Researcher: The target is a bacterial protein containing an extradiol ring-cleavage dioxygenase LigAB LigA subunit domain, with this sequence: MSQYQLSRLLRDIARDAETARRCHTELPAVLENYNLDEAEKDAVKNWSIPALYDMGINPLLLLTSSMAMGTDIRAYSAALKEKRSS

The starting design is a 94-residue minibinder: SILEKVEALIEIVEILIKIVEEYEFFGKGDPEEFKEFFKEFLIRVYEKYREVLSPKSVEKILEGVEKNPEELLKALKKLLKKLKEKEKEVRKNQ

This is the structural model for those sequences.
């Protein structure tokens, strides 16, 4: 259930630069529009690539939303590489 | 620098190859949504990396997206090979 709302947030981030900007400047206000649980909110607040991946987010959606948030591609790769090595 | 851009682009292409290889896009959701996201992302990648990414390579990848995952993967792997050759050339000239 929460995955649908989390995916909706990430799609909005990937497709709307204003939403991505607001996630950096007023994240609590953005999150009011989505019905997320505390784990999901924490993953978004910290932009935890491993946590979002473990929640079952579409890998392309995770990549595109991460790039929209300004994530360095080498950090993205390192985060997922560390996850798989365990 | 040009080397930094080539290295970053290699990483992006390697991630895309892994996504295509490991993800069953046509059996898990909207294939048209996947295509739209991929095309939008690819255009942004081209805009940022146009100094080291040819329009022809982008065209081949877009054609692959419309055809099937095997053709997409082939186009991505071909680009990866070209980028690794470019990286070697750039390093030799430094």
């Amino acid at each position: 259930m929460s995955q649908y709302q989390l995916s909706r947030l990430l799609r909005d981030i990937a497709r709307d630069a204003e939403t991505a900007r607001r996630c950096h400047t007023e994240l609590p206000a953005v999150l009011e529009n989505y019905n997320l649980d505390e784990a999901e909110k924490d993953a978004v607040k910290n932009w935890s690539i491993p946590a979002l991946y473990d929640m079952g987010i579409n890998p392309l959606l995770l990549l595109t939303s991460s790039m929209a948030m300004g994530t360095d591609i080498r950090a993205y790769s390192a985060a997922l590489k560390e996850k798989r090595s365990s | 620098s040009i080397l930094e851009k080539v290295e970053a682009l290699i990483e992006i292409v390697e991630i895309l190859i892994k996504i295509v290889e490991e993800y069953e896009f046509f059996g898990k959701g909207d294939p048209e949504e996947f295509k739209e996201f991929f095309k939008e992302f690819l255009i942004r990648v081209y805009e940022k990396y146009r100094e080291v990414l040819s329009p022809k390579s982008v065209e081949k990848i877009l054609e692959g997206v419309e055809k099937n995952p095997e053709e997409l993967l082939k186009a991505l792997k071909k680009l990866l090979k070209k980028l690794k050759e470019k990286e070697k050339e750039v390093r030799k000239n430094q």

What does the site look like?

Modeller: The structures and outcomes are all predictions, untested by experiment. The binder's first two helices cover a largely hydrophobic target patch that includes Pro59, Leu60, Leu61, Leu63, Thr64, Met67, Ile73 and Tyr76. Around it lie the target's polar Asn58 and Ser77 and its positively charged Arg11, Arg15 and Arg84. Each mutant is compared with the baseline, the best design so far.

Researcher: Would E33D, in helix 2, be a gain or a loss for binding?

Modeller: Neither one, as predicted. The binder's Glu33 forms a salt bridge with target Arg11, while the shorter aspartate makes no lasting contact. The bridge seems dispensable, and the baseline stays.

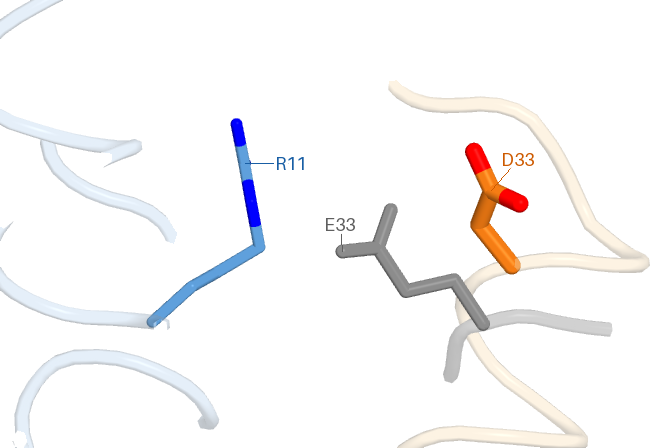
E33D beside target Arg11, with the old side chain gray, the new one orange and the target's residues blue. The close-ups each come from a single predicted structure, whose polar contacts are dashed; the description keeps to bonds found in a majority of the models.

Researcher: Does F41Y, in the same helix, make this a weaker binder?

Modeller: Not weaker, just equivalent in the prediction, so Phe41 stays. Either ring rests against target Leu63, Thr64 and Met67, suggesting that the added hydroxyl is tolerated. Elsewhere, binder Tyr23 loses its contact with target Pro59.

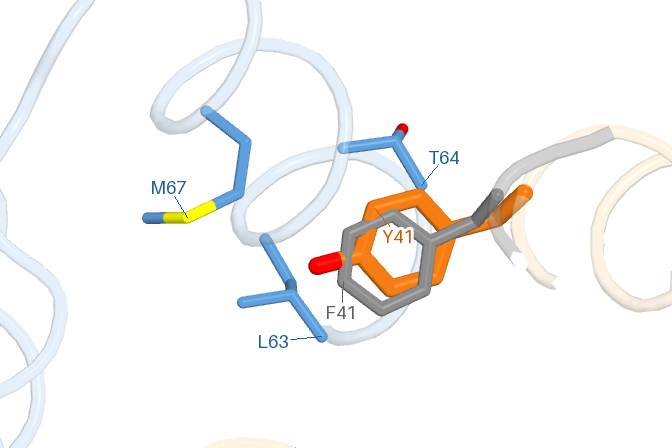
F41Y with target Leu63, Thr64 and Met67.

Researcher: Should F38L, also in helix 2, be considered a downgrade?

Modeller: No, it is computed to be a lateral move, and Phe38 remains. Leucine meets target Leu60 as phenylalanine does, so this hydrophobic contact apparently needs no aromatic ring.

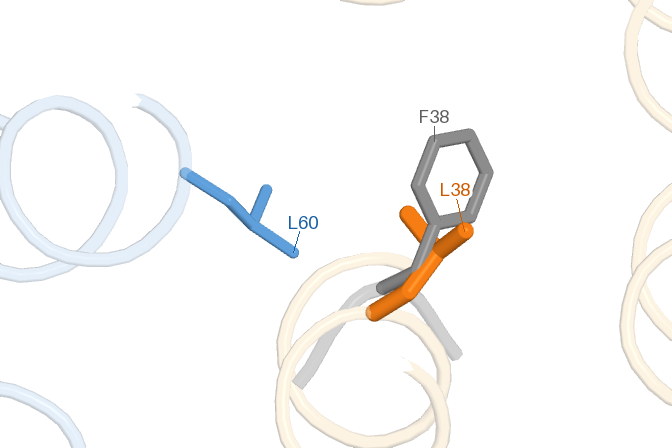
F38L with target Leu60.

Researcher: Tell me whether the E33Q mutant gains or loses affinity.

Modeller: Neither; predicted affinity is about the same, and Glu33 stays. Neutral glutamine gives up the salt bridge and only grazes target Arg11, again suggesting that this charge pair contributes little.

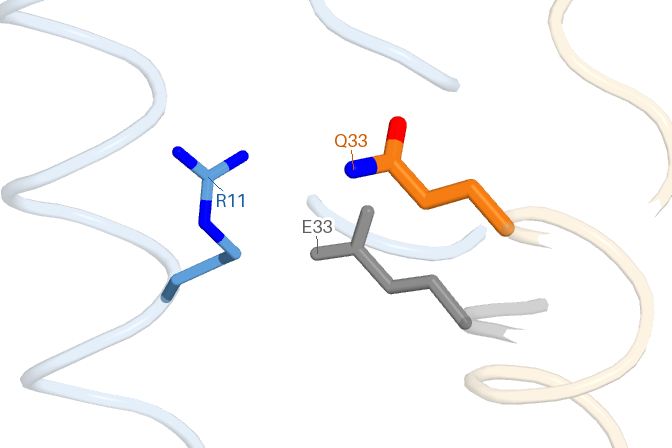
E33Q with target Arg11.

Researcher: Briefly: L16Y, in helix 1, and binding?

Modeller: It is predicted to impair it, so Leu16 stays. The leucine just brushes target Leu60 and Leu63, but with tyrosine the binder cannot be placed reliably. A light contact may still leave too little room for a large ring.

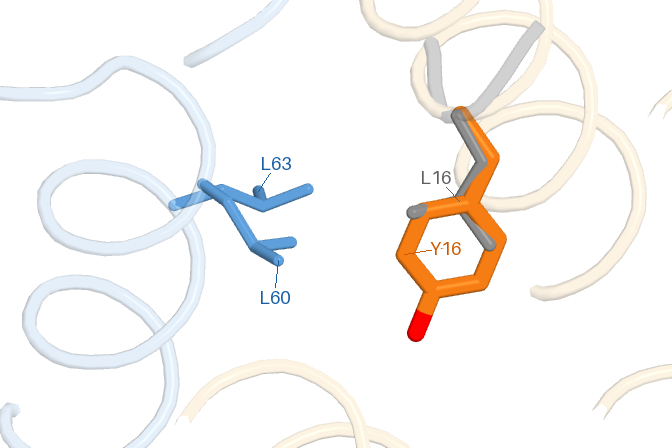
L16Y with target Leu60 and Leu63.

Researcher: Evaluate the effect of E36K, in helix 2, on affinity.

Modeller: No discernible effect is predicted, and the swap is dropped. Binder Glu36 hardly reaches target Arg15. Lysine lies against it but brings positive charges together, so packing and repulsion may cancel.

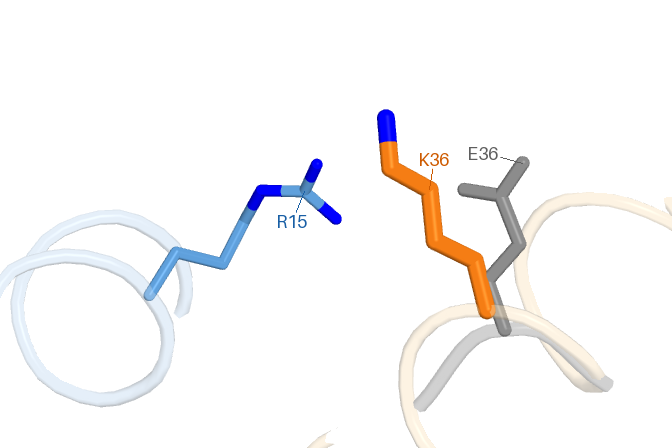
E36K with target Arg15.

Researcher: Would I19F, in helix 1, be a gain or a loss?

Modeller: A predicted loss, so Ile19 remains. The isoleucine sits against target Pro59 and Leu60, whereas the mutant has no dependable bound arrangement. The larger, rigid ring probably fits that spot poorly, although it too is hydrophobic.

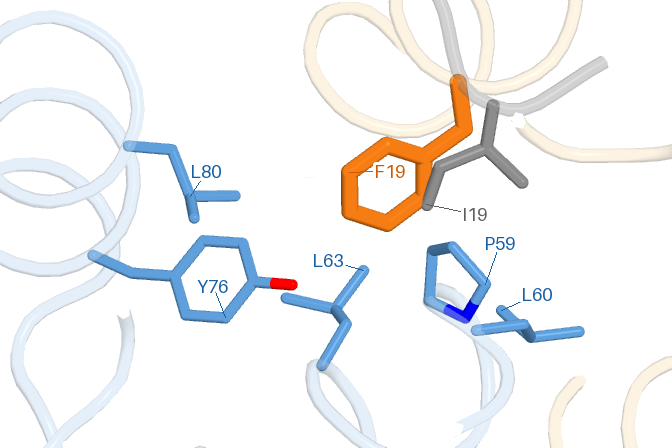
I19F with target Pro59, Leu60, Leu63, Tyr76 and Leu80.

Researcher: Does F34W, in helix 2, weaken binding?

Modeller: No, modelled binding is equivalent, and Phe34 stays. Phenylalanine contacts target Leu60, while tryptophan meets Asn58 and Leu61 instead. It looks like an even exchange of packing partners.

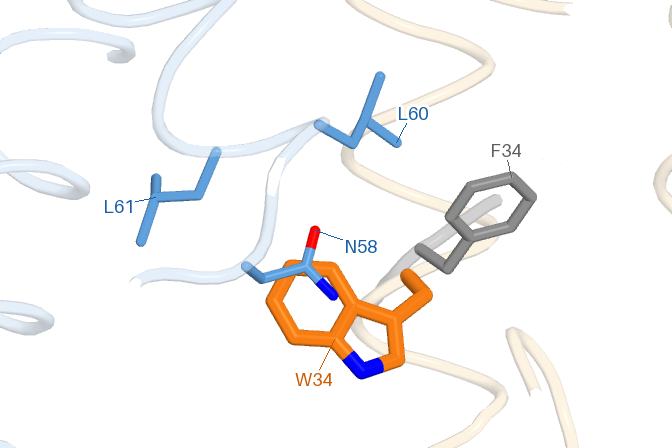
F34W with target Asn58, Leu60 and Leu61.

Researcher: Is R44L, further along helix 2, a downgrade from the baseline?

Modeller: Yes, a predicted downgrade, and it is discarded. Binder Arg44 only skims target Ala14 and Thr64, yet leucine leaves the binder's placement uncertain. Such faint contacts do not explain the result, though a long, charged side chain may suit this position.

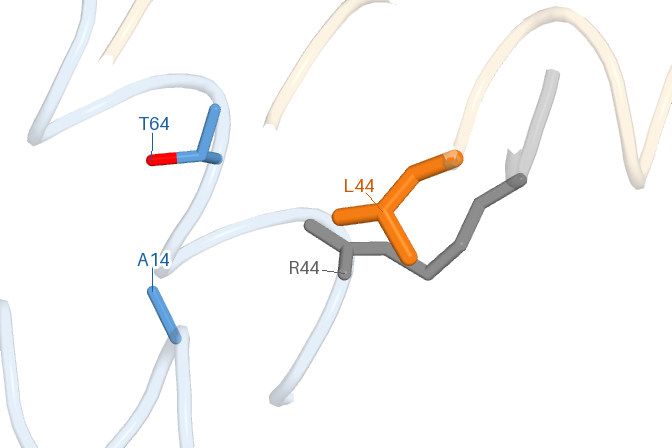
R44L with target Ala14 and Thr64.

Researcher: Does Y23M, in helix 1, gain or lose affinity?

Modeller: Neither, by prediction, so Tyr23 remains. Its ring lies on target Asn58 and Pro59, while methionine keeps no stable contact. That packing appears to matter little.

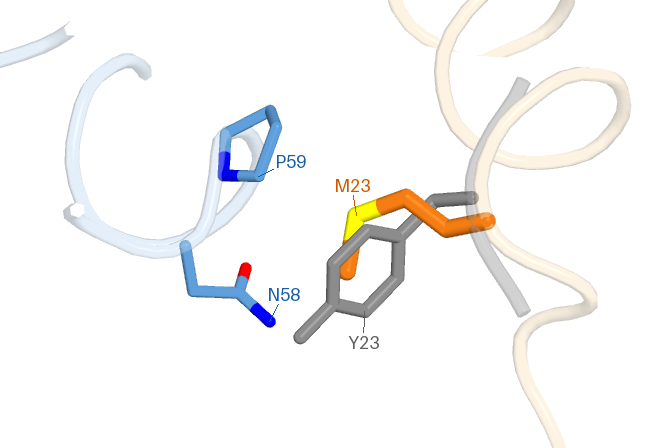
Y23M with target Asn58 and Pro59.

Researcher: What about E11L, in helix 1, and binding?

Modeller: It improves predicted binding, and this mutant becomes the baseline. Binder Glu11 touches target Ile73 and Ser77 and hydrogen-bonds to the serine. Leucine gives up that bond and settles against target Ile73 and Arg74. A nonpolar side chain probably suits the isoleucine and the arginine's hydrocarbon stem better than a carboxylate does.

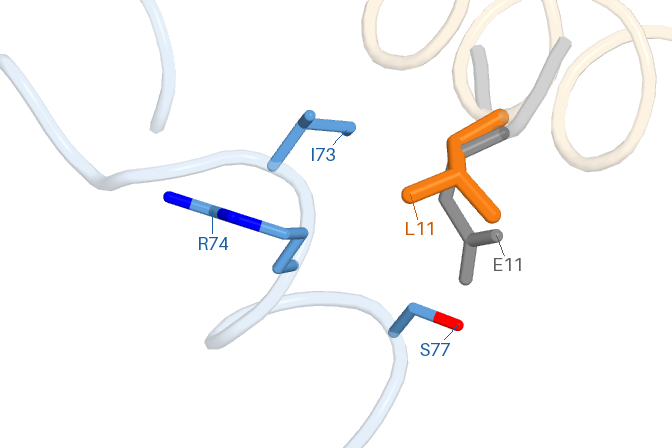
E11L with target Ile73, Arg74 and Ser77.

Researcher: Evaluate L11W at that same position.

Modeller: Predicted affinity decreases sharply, so Leu11 stays. Where leucine fits against target Ile73 and Arg74, tryptophan yields no trustworthy complex. Hydrophobicity alone seems insufficient, and the indole is probably too bulky.

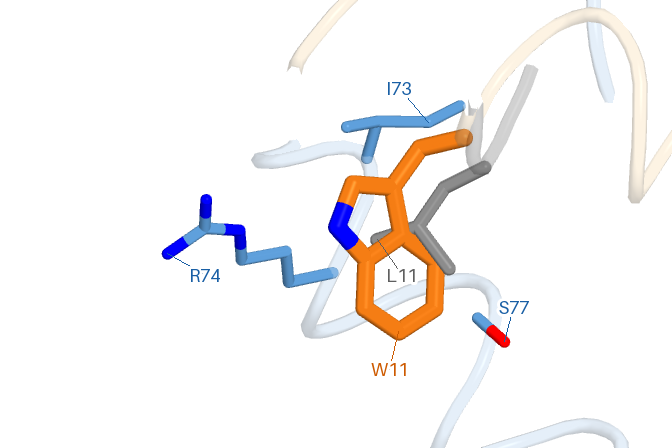
L11W with target Ile73, Arg74 and Ser77.

Researcher: With Leu11 in the binder, would E33D be a gain or a loss?

Modeller: Neither one is predicted, and Glu33 stays. This time aspartate preserves the salt bridge to target Arg11. The swap is neutral with or without the bridge, which argues that little depends on it.

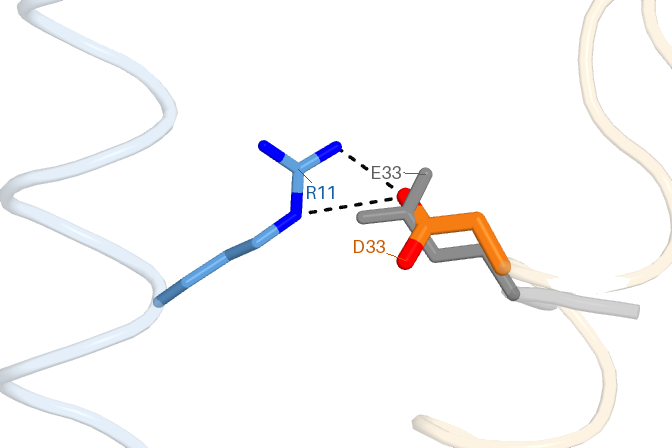
E33D with target Arg11.

Researcher: Does R44K make this a weaker binder?

Modeller: Not weaker, just equivalent as modelled, so Arg44 remains. In this baseline it hydrogen-bonds to the backbone of target Ala14, and lysine does likewise. Both are long, positive hydrogen-bond donors, which may be why lysine is tolerated and leucine is not.

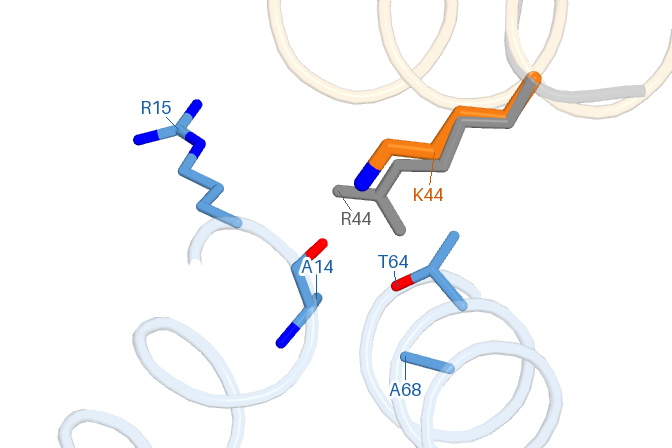
R44K with target Ala14, Arg15, Thr64 and Ala68.

Researcher: Should F37H, in helix 2, count as a downgrade?

Modeller: No, a predicted upgrade, and it joins E11L in the baseline. Binder Phe37 lies against target Arg11, Arg15, Leu60 and Leu61. Histidine keeps the leucines and trades the arginines for target Thor64, which it both touches and hydrogen-bonds. The gain plausibly comes from a smaller ring that still packs while giving the threonine hydroxyl a partner. Binder Lys18 also no longer sits near target Arg84, which may ease repulsion.

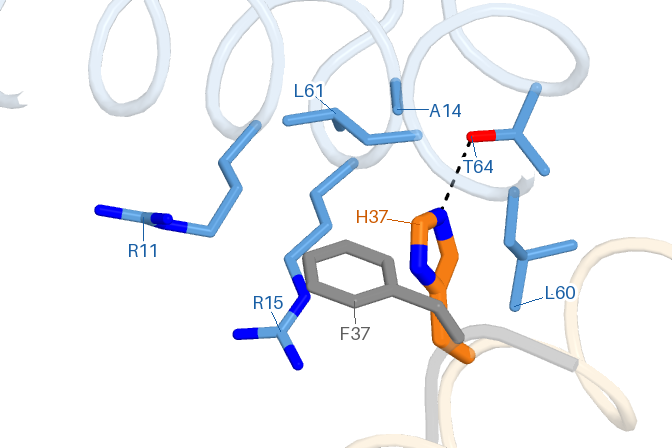
F37H with target Arg11, Ala14, Arg15, Leu60, Leu61 and Thor64.

Researcher: Tell me whether E22Y, in helix 1, gains or loses affinity.

Modeller: It loses predicted affinity, so Glu22 stays. The glutamate has no persistent target contact, and tyrosine adds packing against target Pro59, so the contacts do not account for the loss. Removing a negative charge near an arginine-rich site is one possible cost.

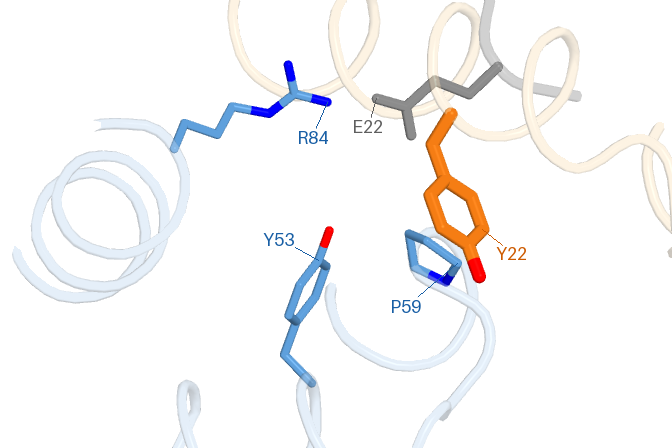
E22Y with target Tyr53, Pro59 and Arg84.

Researcher: Briefly: L11R and binding?

Modeller: It greatly impairs predicted binding, and Leu11 is retained. The new arginine still touches target Ile73 but loses leucine's contact with target Arg74. A positive charge is probably unwelcome beside that arginine, and the long polar side chain may cover the isoleucine less well.

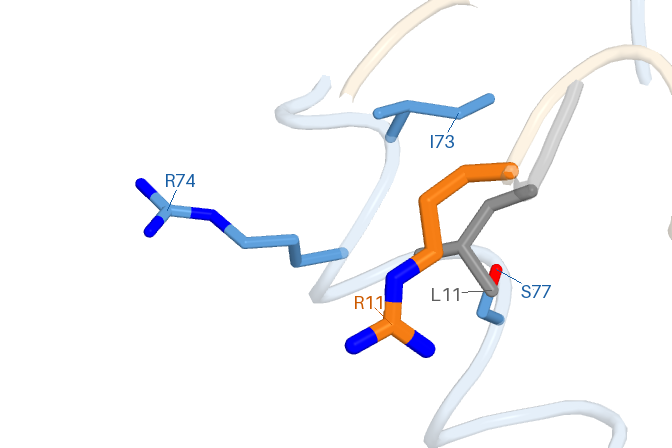
L11R with target Ile73, Arg74 and Ser77.

Researcher: Evaluate the effect of I15N, in helix 1, on affinity.

Modeller: Predicted affinity increases greatly, making this mutant the baseline. Binder Ile15 rests on target Leu63, Ile73 and Tyr76. Of these, asparagine keeps only Tyr76, but it hydrogen-bonds to target Ser77 and Arg84. The position borders both hydrophobic and polar surface, and pairing an amide with the polar groups apparently outweighs the lost packing.

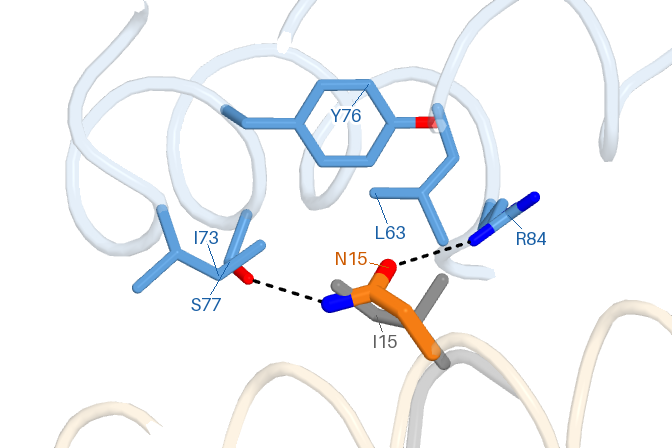
I15N with target Leu63, Ile73, Tyr76, Ser77 and Arg84.

Researcher: Which design is best overall?

Modeller: The one carrying E11L, I15N and F37H, which has a confidently modelled interface and is predicted to bind far better than the start: SILEKVEALILIVENLIKIVEEYEFFGKGDPEEFKEHFKEFLIRVYEKYREVLSPKSVEKILEGVEKNPEELLKALKKLLKKLKEKEKEVRKNQ

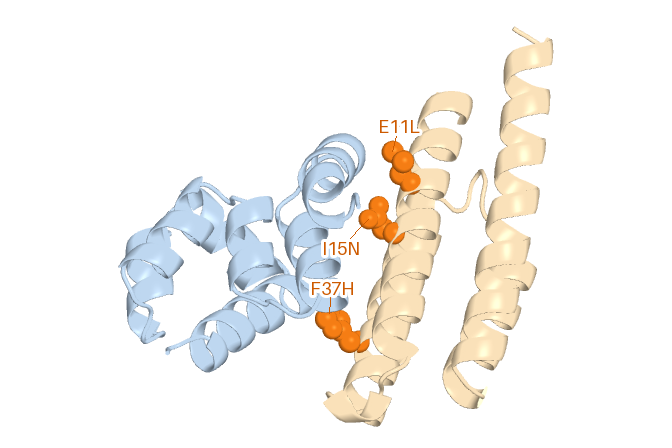
The whole final complex, with the target pale blue, the binder pale orange and the side chains that differ from the start as orange spheres.

Researcher: What does this target want from a binder?

Modeller: The predictions favor a hydrophobic centre with well-placed polar partners. The binder's Leu16, Ile19, Phe34, Phe38 and Phe41 cover the target surface around Leu60 and Leu63, while its Ile12, never swapped, meets Met67 and Ile73. At binder position 11 they favor a modest nonpolar side chain against target Ile73 and Arg74. At 15 they favor a small amide reaching target Ser77 and Arg84, and at 37 a ring that can hydrogen-bond to target Thor64.

Binder position 44 does about equally well with arginine or lysine, and in the final design Arg44 hydrogen-bonds to the backbone of target Arg15. Binder Glu22, Glu33 and Glu40 end up in salt bridges with target Arg84, Arg11 and Arg15 respectively, though Glu33 appears replaceable and Glu40 is untested. The swaps tried at binder positions 23, 34, 36, 38 and 41 make little difference.

The predictions argue against bulky aromatics at binder positions 11, 16 and 19, tyrosine at 22, arginine at 11 and leucine at 44. They favor matching each side chain's size and polarity to its neighbours over simply adding hydrophobic surface.